Nanobody design against a bacterial TIGR00299 family protein

The starting nanobody sat with its CDR3 along a strand of the target, a bacterial TIGR00299 family protein, and its framework against a neighbouring helix. All structures and binding outcomes here were computed, and none came from an experiment.

Target: MSGEIYSYLFPELLAAGARDVYLTNIMMKKNRPAQKLTVLTPASCRKKIEEIIFKETTTLGIRRRQVERSCLERKYLKLDSSLGEVTIKAAYYEGDLVKFAPEYEECQKIARKKGIRLQEVYDLLKREAAEKLF

Starting nanobody: EVQLVESGGGLVQPGGSLTLSCAASGSDFRLYDMAWYRQAPGKKRELVAGISTSGSTRYMDSVKGRFTISRDNAKNSVYLQMNSLRAEDTAVYYCAALRSRGYIITMYWGQGTLVTVSS

Predicted complex (target, then binder):
């Protein structure tokens, strides 16, 4: 299928409730290059997603698979830091903090405004978040 | 990746002392900032003391002057010397290691060791 079909298809699938849409390059039998369309969707959106795929592609069948996910619990925390207020993205597994990171774009703005290296911003915010939030 | 094992907890009378130890394995210890956290029943976990890869230390206000954090890179260990213990210091104490990769910090936790301060 041409790339023009995918430029139309992806937005329509996302608007119908798909969580993600992507292509995987594959090699079919007889060395024929092709693309596999994968759509991640809640079960509640399944019928609408299937209707779009059948109507907008040449496929006669869709392989379905229910998947289980393990996801970290994510929280967005505000840190009142010495460099100003910053958003910290925190991720938890079974109640334990596993990782955290200051918001990347906010760090870039701080580095430019204060005239300091981005790594210095990270190091300072790491220490202050560990002390004040966790 | 890094694995942390605490020891040294126990029952102690008010005014007494304990030393907590945390042994690290499975990774290069010098890459990690180290910390002690504690959690009393029904309370949230809180930072007690931290020590950076360069040896800079920090303490929560209520333990300043009573607790000392130290690290020994040759032994892959971090210590918390706790003096003048009070009933409010009763908690499970957790060793934590913090590894920075760019702007993302990953936390590693030990299993905890119980400190009880009681008459």
């Amino acid at each position: 299928m041409s790339g023009e079909i995918y430029s139309y298809l992806f937005p329509e699938l996302l608007a119908a409730g798909a969580r993600d849409v992507y292509l995987t390059n594959i090699m079919m039998k007889k060395n024929r290059p092709a693309q596999k369309l994968t759509v991640l969707t809640p079960a509640s959106c399944r019928k609408k997603i299937e209707e779009i795929i059948f109507k907008e592609t040449t496929t006669l069948g869709i392989r379905r698979r229910q998947v289980e996910r393990s996801c970290l619990e994510r929280k967005y925390l505000k840190l009142d830091s010495s460099l100003g207020e910053v958003t910290i993205k925190a991720a938890y597994y079974e109640g334990d903090l596993v990782k955290f990171a200051p918001e990347y774009e906010e760090c870039q703005k701080i580095a430019r405004k204060k005239g300091i290296r981005l790594q210095e911003v990270y190091d300072l915010l790491k220490r202050e978040a560990a002390e004040k939030l966790f | 990746e890094v694995q942390l094992v605490e020891s040294g907890g126990g029952l102690v009378q008010p005014g007494g002392s304990l030393t907590l130890s945390c042994a690290a394995s499975g990774s290069d210890f010098r890459l990690y900032d180290m910390a002690w956290y504690r959690q009393a029943p029904g309370k949230k976990r809180e930072l007690v003391a931290g020590i950076s890869t360069s040896g800079s230390t920090r303490y929560m206000d209520s333990v300043k002057g009573r607790f000392t954090i130290s690290r020994d890179n040759a032994k892959n260990s971090v210590y918390l010397q706790m003096n003048s213990l009070r009933a409010e210091d009763t908690a499970v104490y957790y060793c934590a290691a913090l590894r920075s990769r760019g702007y993302i910090i990953t936390m590693y936790w030990g299993q905890g060791t119980l400190v009880t301060v009681s008459s």

Numbering is sequential along each chain, without an antibody scheme. Binder Ile105 and Met107 made backbone hydrogen bonds with target Phe100 and Val98. Binder Asp33, Arg45 and Arg58 formed salt bridges with target Lys126, Asp96 and Glu131, respectively. Each round modified the parent, the best design up to then.

Round 1. Tyr103Asp/Ile104Trp changed a CDR3 tyrosine lying against target Ala101, Tyr104 and Tyr122, and an isoleucine against target Lys99 and Ala101. Following these changes, predicted binding improved, and this became the parent. Asp103 kept only Tyr122, while Trp104 added target Lys89 and Phe100. Target Lys126 exchanged its Asp33 salt bridge for a bond to binder Gly102's backbone. The broad indole may have covered the strand better, though neither change was tried alone.

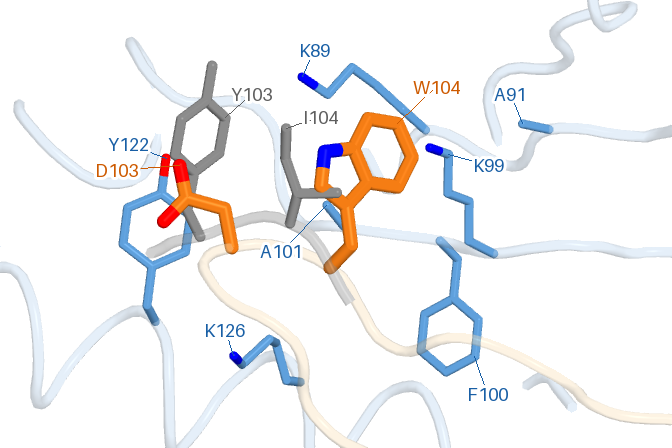
Tyr103Asp/Ile104Trp, with old side chains gray, new ones orange, and target residues including Lys89, Lys99, Phe100 and Tyr122 blue. Each close-up shows one of several predicted models, with close polar atoms joined by dashes; the description keeps to bonds found in a majority of the models.

Round 2. Arg58Lys altered a CDR2 residue that touched target Glu131 and hydrogen-bonded to the Ala130 backbone. For predicted binding, it was inconsequential, and the parent stayed. Lysine, also long and positive, kept both contacts.

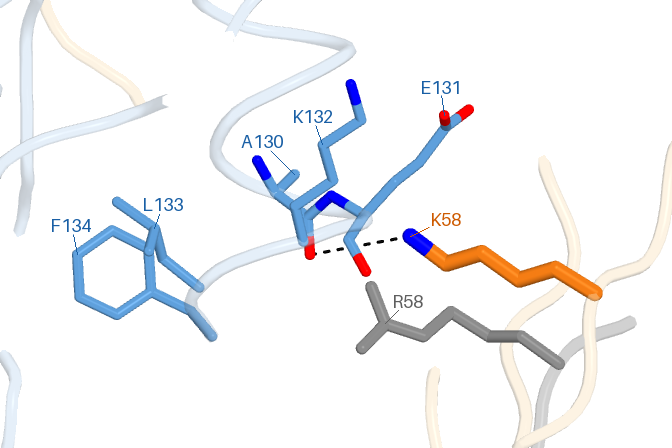
Arg58Lys beside target Ala130 and Glu131.

Round 3. Leu98Tyr/Trp104Lys replaced a CDR3 leucine grazing target Phe100 and Ala130, and the tryptophan covering the strand. When the pair was introduced, predicted binding was greatly weakened. No reliable pose emerged, but lysine may have been unwelcome beside target Lys89 and Lys99.

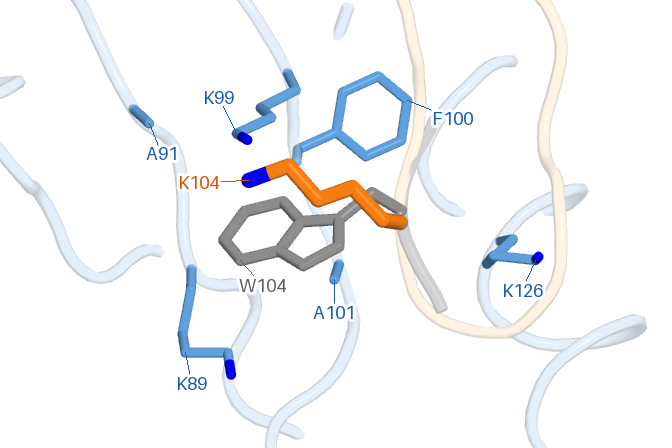
Trp104Lys laid onto the parent's pose, near target Lys89 and Lys99.

Round 4. Leu98Pro/Trp104Tyr/Ile105Gly changed the same two positions and the isoleucine resting on target Phe100 and Lys126. Following this, the target was expected to be bound far worse. The nanobody could not be placed with confidence. Proline and glycine both tend to disfavor strands, so CDR3 may have lost its shape.

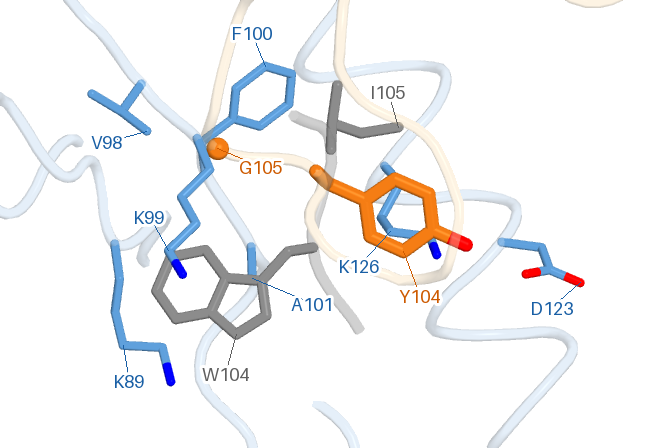
Trp104Tyr/Ile105Gly laid onto the parent's pose, near target Lys99, Phe100 and Lys126.

Round 5. Leu98Val/Thr106Val/Met107Leu replaced that leucine again, a threonine brushing target Val98 and Lys99, and a methionine against target Leu97, Val98 and Phe100. For modelled binding, the combination was very harmful. The pose was uncertain, leaving no contacts to explain why such mild substitutions cost so much.

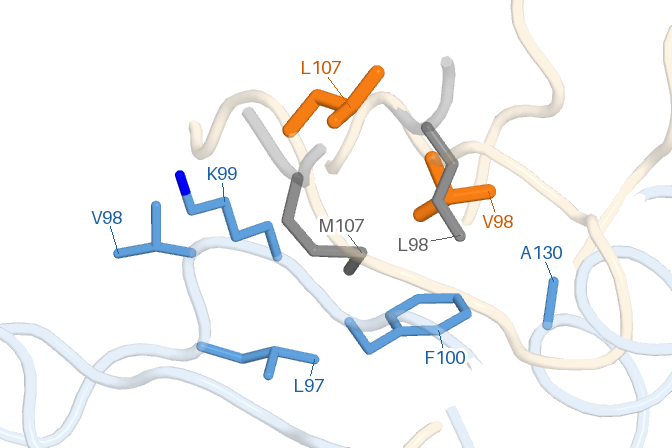
Leu98Val/Met107Leu laid onto the parent's pose, near target Leu97, Val98 and Phe100.

Round 6. Arg58Met/Ser100His/Gly102Asp changed the arginine at target Ala130 and Glu131, and two CDR3 residues hydrogen-bonded to target Lys126. When these were introduced, predicted binding was weakened. Without a dependable pose, the cause remained unclear.

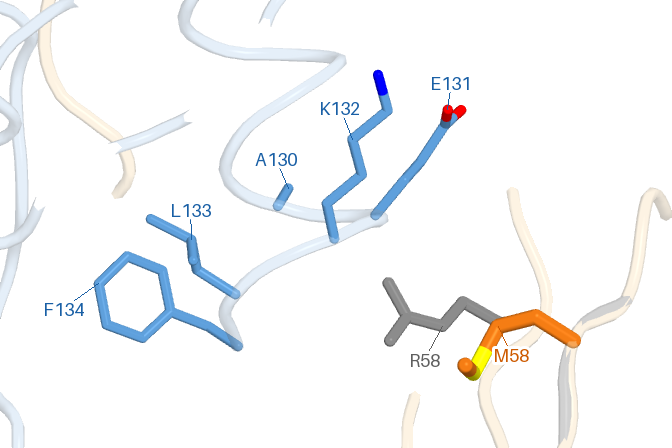
Arg58Met laid onto the parent's pose, near target Ala130 and Glu131.

Round 7. Ile105Val shortened the side chain against target Phe100 and Lys126. Following this change, the target was predicted to be bound better, making this the parent. Valine kept the packing and backbone bond, and binder Asp103 gained a hydrogen bond to target Tyr122. Perhaps the smaller residue, still β-branched and suited to a strand, let the loop settle.

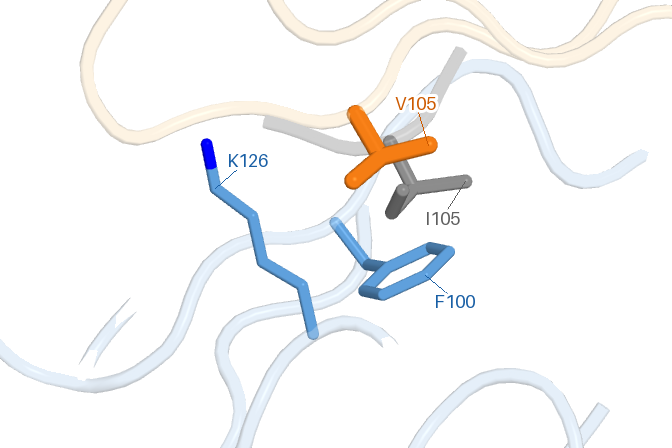
Ile105Val against target Phe100 and Lys126.

Round 8. Leu98Phe/Val105Ile enlarged the leucine skimming target Ala130 and restored isoleucine against target Phe100 and Lys126. For predicted binding, this was harmful. Phe98 rested on Ala130, but binder Asp103 lost its bond to target Tyr122. Undoing the previous change may have been enough to account for the decline.

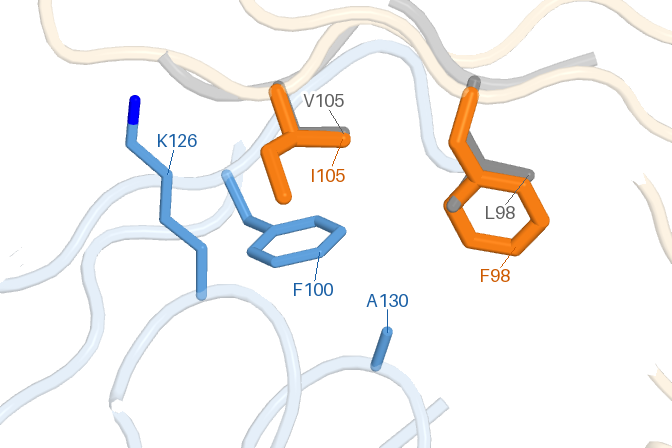
Leu98Phe/Val105Ile near target Phe100, Lys126 and Ala130.

Round 9. Thr53Ser/Leu98Phe/Val105Ile repeated that pair and changed a CDR2 threonine with no lasting target contact. When the three were introduced, computed binding was weakened. Phe98 reached target Phe100 and Ala130, Ile105 added target Tyr122, and binder Asp103 now bonded to that tyrosine through its backbone. The extra packing apparently did not compensate.

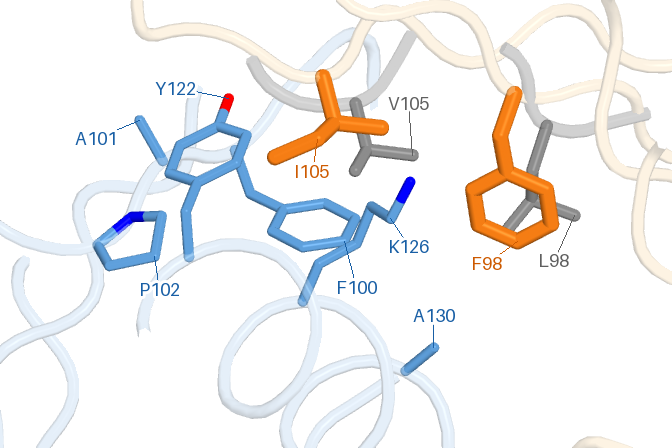
Leu98Phe/Val105Ile among target Phe100, Tyr122, Lys126 and Ala130.

Round 10. Thr53Ser alone altered that threonine outside the interface. Following it, the target was expected to be bound about as well as by the parent, which was retained. Serine likewise found no steady partner.

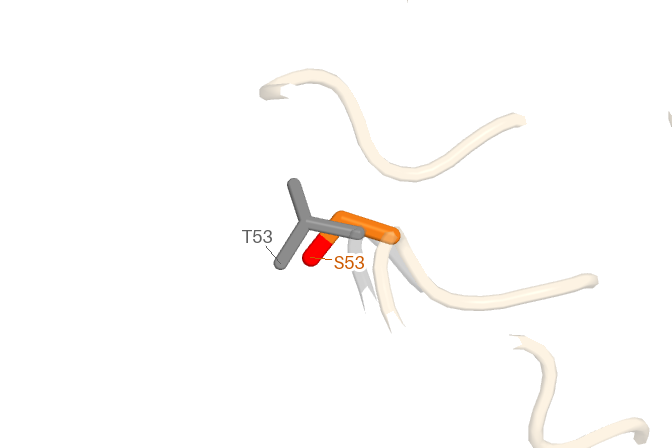
Thr53Ser, with no target residue near enough to draw.

Round 11. Met107Trp replaced the methionine touching target Leu97 and paired with the Val98 backbone. For predicted binding, this single change was very harmful. No trustworthy pose remained, and the rigid indole was probably too bulky where flexible methionine had fitted.

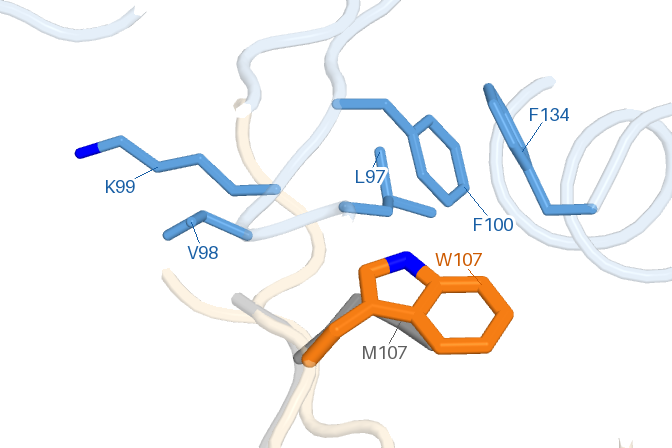
Met107Trp near target Leu97, Val98, Phe100 and Phe134.

Round 12. Arg58Tyr/Leu98Phe/Val105Ile replaced the arginine salt-bridged to target Glu131, the leucine grazing Ala130 and the valine on Phe100 and Lys126. When these were introduced, predicted binding was greatly improved, and this became the parent. The nanobody shifted: Tyr58 met target Leu124, Phe98 lay across target Lys126, Arg127 and Ala130, and Ile105 held the strand. Binder Asp33 regained its salt bridge to target Lys126, while binder Arg45 lost its bridge to Asp96. Only Arg58Tyr separated this design from round 8, so it made the difference in this background, perhaps by releasing Glu131 and letting the nanobody reseat on the helix.

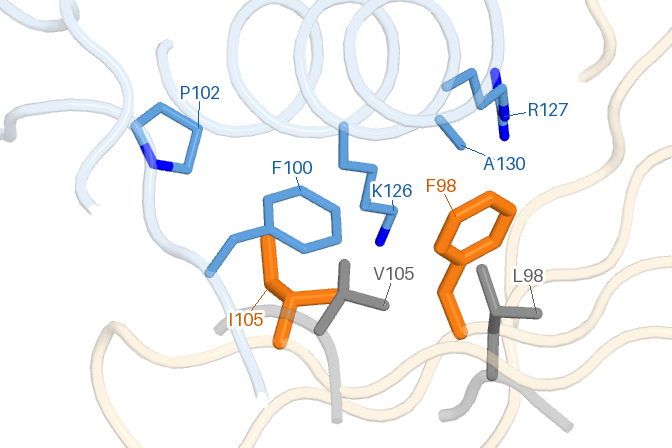
Leu98Phe/Val105Ile with target Phe100, Lys126, Arg127 and Ala130.

Round 13. Asp33Glu/Phe98Tyr/Ile105Leu changed the CDR1 partner of target Lys126, the ring on the helix and the isoleucine paired with target Phe100. Following these changes, modelled binding was far worse. There was no convincing pose. Since each substitution was conservative, precise shape probably mattered at one or more of these sites.

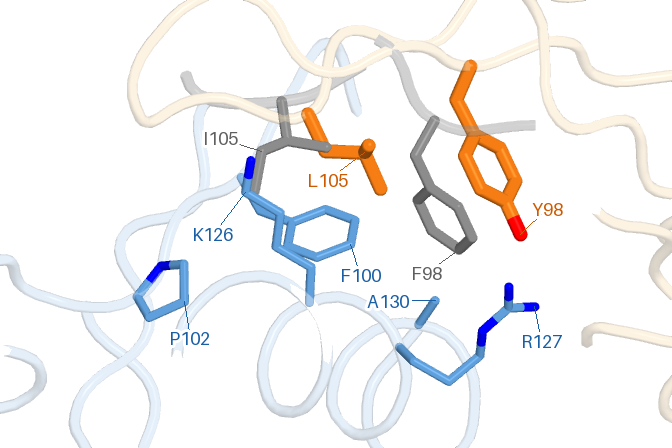
Phe98Tyr/Ile105Leu near target Phe100, Lys126, Arg127 and Ala130.

Round 14. Tyr58Asn removed the ring touching target Leu124. For predicted binding, it made little difference, and the parent stayed. Asparagine still reached Leu124 and hydrogen-bonded to target Arg127, suggesting that an aromatic ring was not essential here.

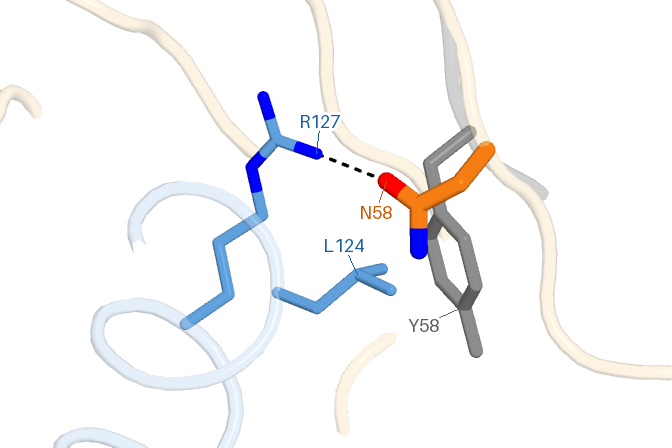
Tyr58Asn beside target Leu124 and Arg127.

Round 15. Ser52Ala/Tyr58Trp/Ser100Arg changed a serine brushing target Asp123 and Arg127, the tyrosine on Leu124, and a serine just reaching Lys126. When they were introduced, predicted binding fell sharply. Ala52 had no steady contact, Trp58 lay on target Arg127, and Arg100 hydrogen-bonded to target Gln119 and touched Tyr122. Binder Tyr37 lost its bond to the Arg127 backbone, and Asp33 its packing on Lys126, so the larger residues may have disturbed the fit along the helix.

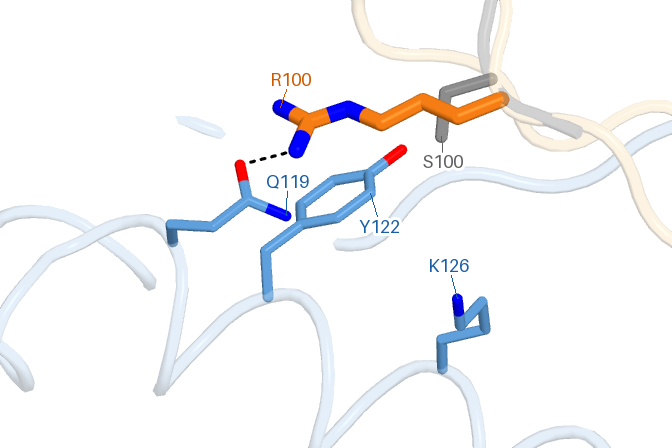
Ser100Arg near target Gln119, Tyr122 and Lys126.

Round 16. Phe98Tyr/Ser100Gly/Met107Tyr altered the ring on the helix, the serine near target Lys126, and the methionine now against target Phe100, Ala130 and Phe134. Following this, the target was predicted to be bound far worse. The pose moved, and earlier contacts returned, including Tyr107's backbone bond to target Val98 and binder Arg45's bridge to Asp96. Tyr98 kept only target Ala130, so lost helix packing may have outweighed them.

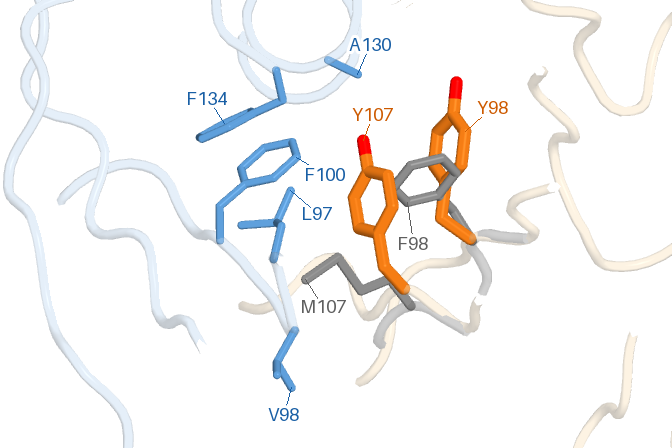
Phe98Tyr/Met107Tyr near target Leu97, Val98, Phe100 and Ala130, with the parent laid onto the new pose.

Round 17. Asp103Val replaced an aspartate in glancing contact with target Phe100, Ala101 and Tyr122. For computed binding, it was inconsequential and was not carried forward. Valine leaned on Ala101, and the charge seemed dispensable in this pose.

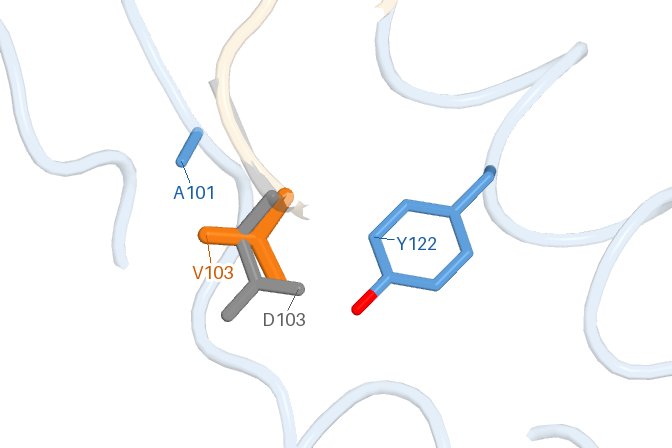
Asp103Val beside target Ala101 and Tyr122.

Round 18. Asp33Ser/Phe98Asp/Thr106Tyr changed the aspartate bridged to target Lys126, the ring on the helix and the threonine against target Lys99. When these were introduced, predicted binding was greatly weakened. Ser33 hydrogen-bonded to Lys126, Asp98 took over the salt bridge, and Tyr106 bonded to Lys99. However, position 98 no longer covered target Arg127 and Ala130, and binder Met107 left target Phe134. The polar contacts probably could not repay that lost burial.

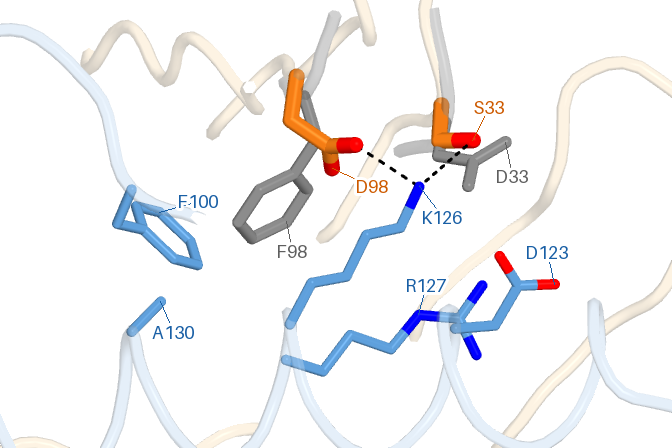
Asp33Ser/Phe98Asp near target Asp123, Lys126, Arg127 and Ala130.

The best design came from round 12. It carried Arg58Tyr/Leu98Phe/Tyr103Asp/Ile104Trp relative to the start and was predicted to bind far better, with a confidently modelled interface.

Final nanobody: EVQLVESGGGLVQPGGSLTLSCAASGSDFRLYDMAWYRQAPGKKRELVAGISTSGSTYYMDSVKGRFTISRDNAKNSVYLQMNSLRAEDTAVYYCAAFRSRGDWITMYWGQGTLVTVSS

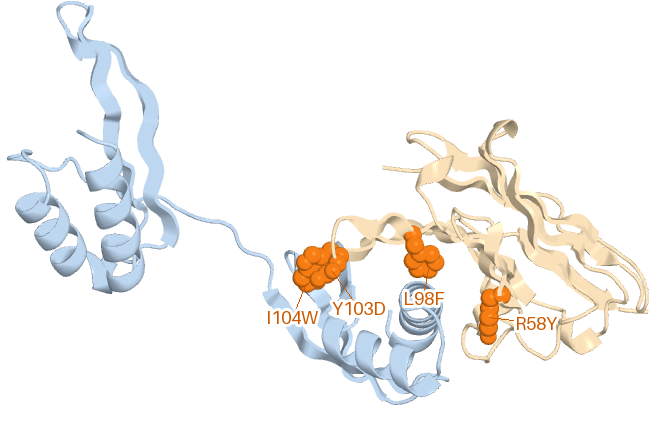
The final complex, with the target pale blue, the binder pale orange and side chains that differ from the start as orange spheres.

The predictions favor a binder that holds the target's strand and helix together. On the strand, that means a broad aromatic, Trp104, over target Lys89, Ala91 and Lys99 to Ala101, a β-branched residue at 105 paired with the target Phe100 backbone, and flexible Met107 among target Phe100, Ala130 and Phe134. On the helix, they favor Phe98 across target Lys126, Arg127 and Ala130, combined with neutral tyrosine or asparagine at 58 by target Leu124. Binder Asp33 supplies a countercharge for Lys126, and framework Tyr37 and Leu47 pack around target Glu131.

Binder positions 53 and 103 tolerated serine and valine, respectively. The predictions argue against tryptophan at 107 and, less firmly because the changes came in groups, against tyrosine or aspartate at 98, lysine at 104, glycine or leucine at 105, and giving up helix packing for extra polar contacts.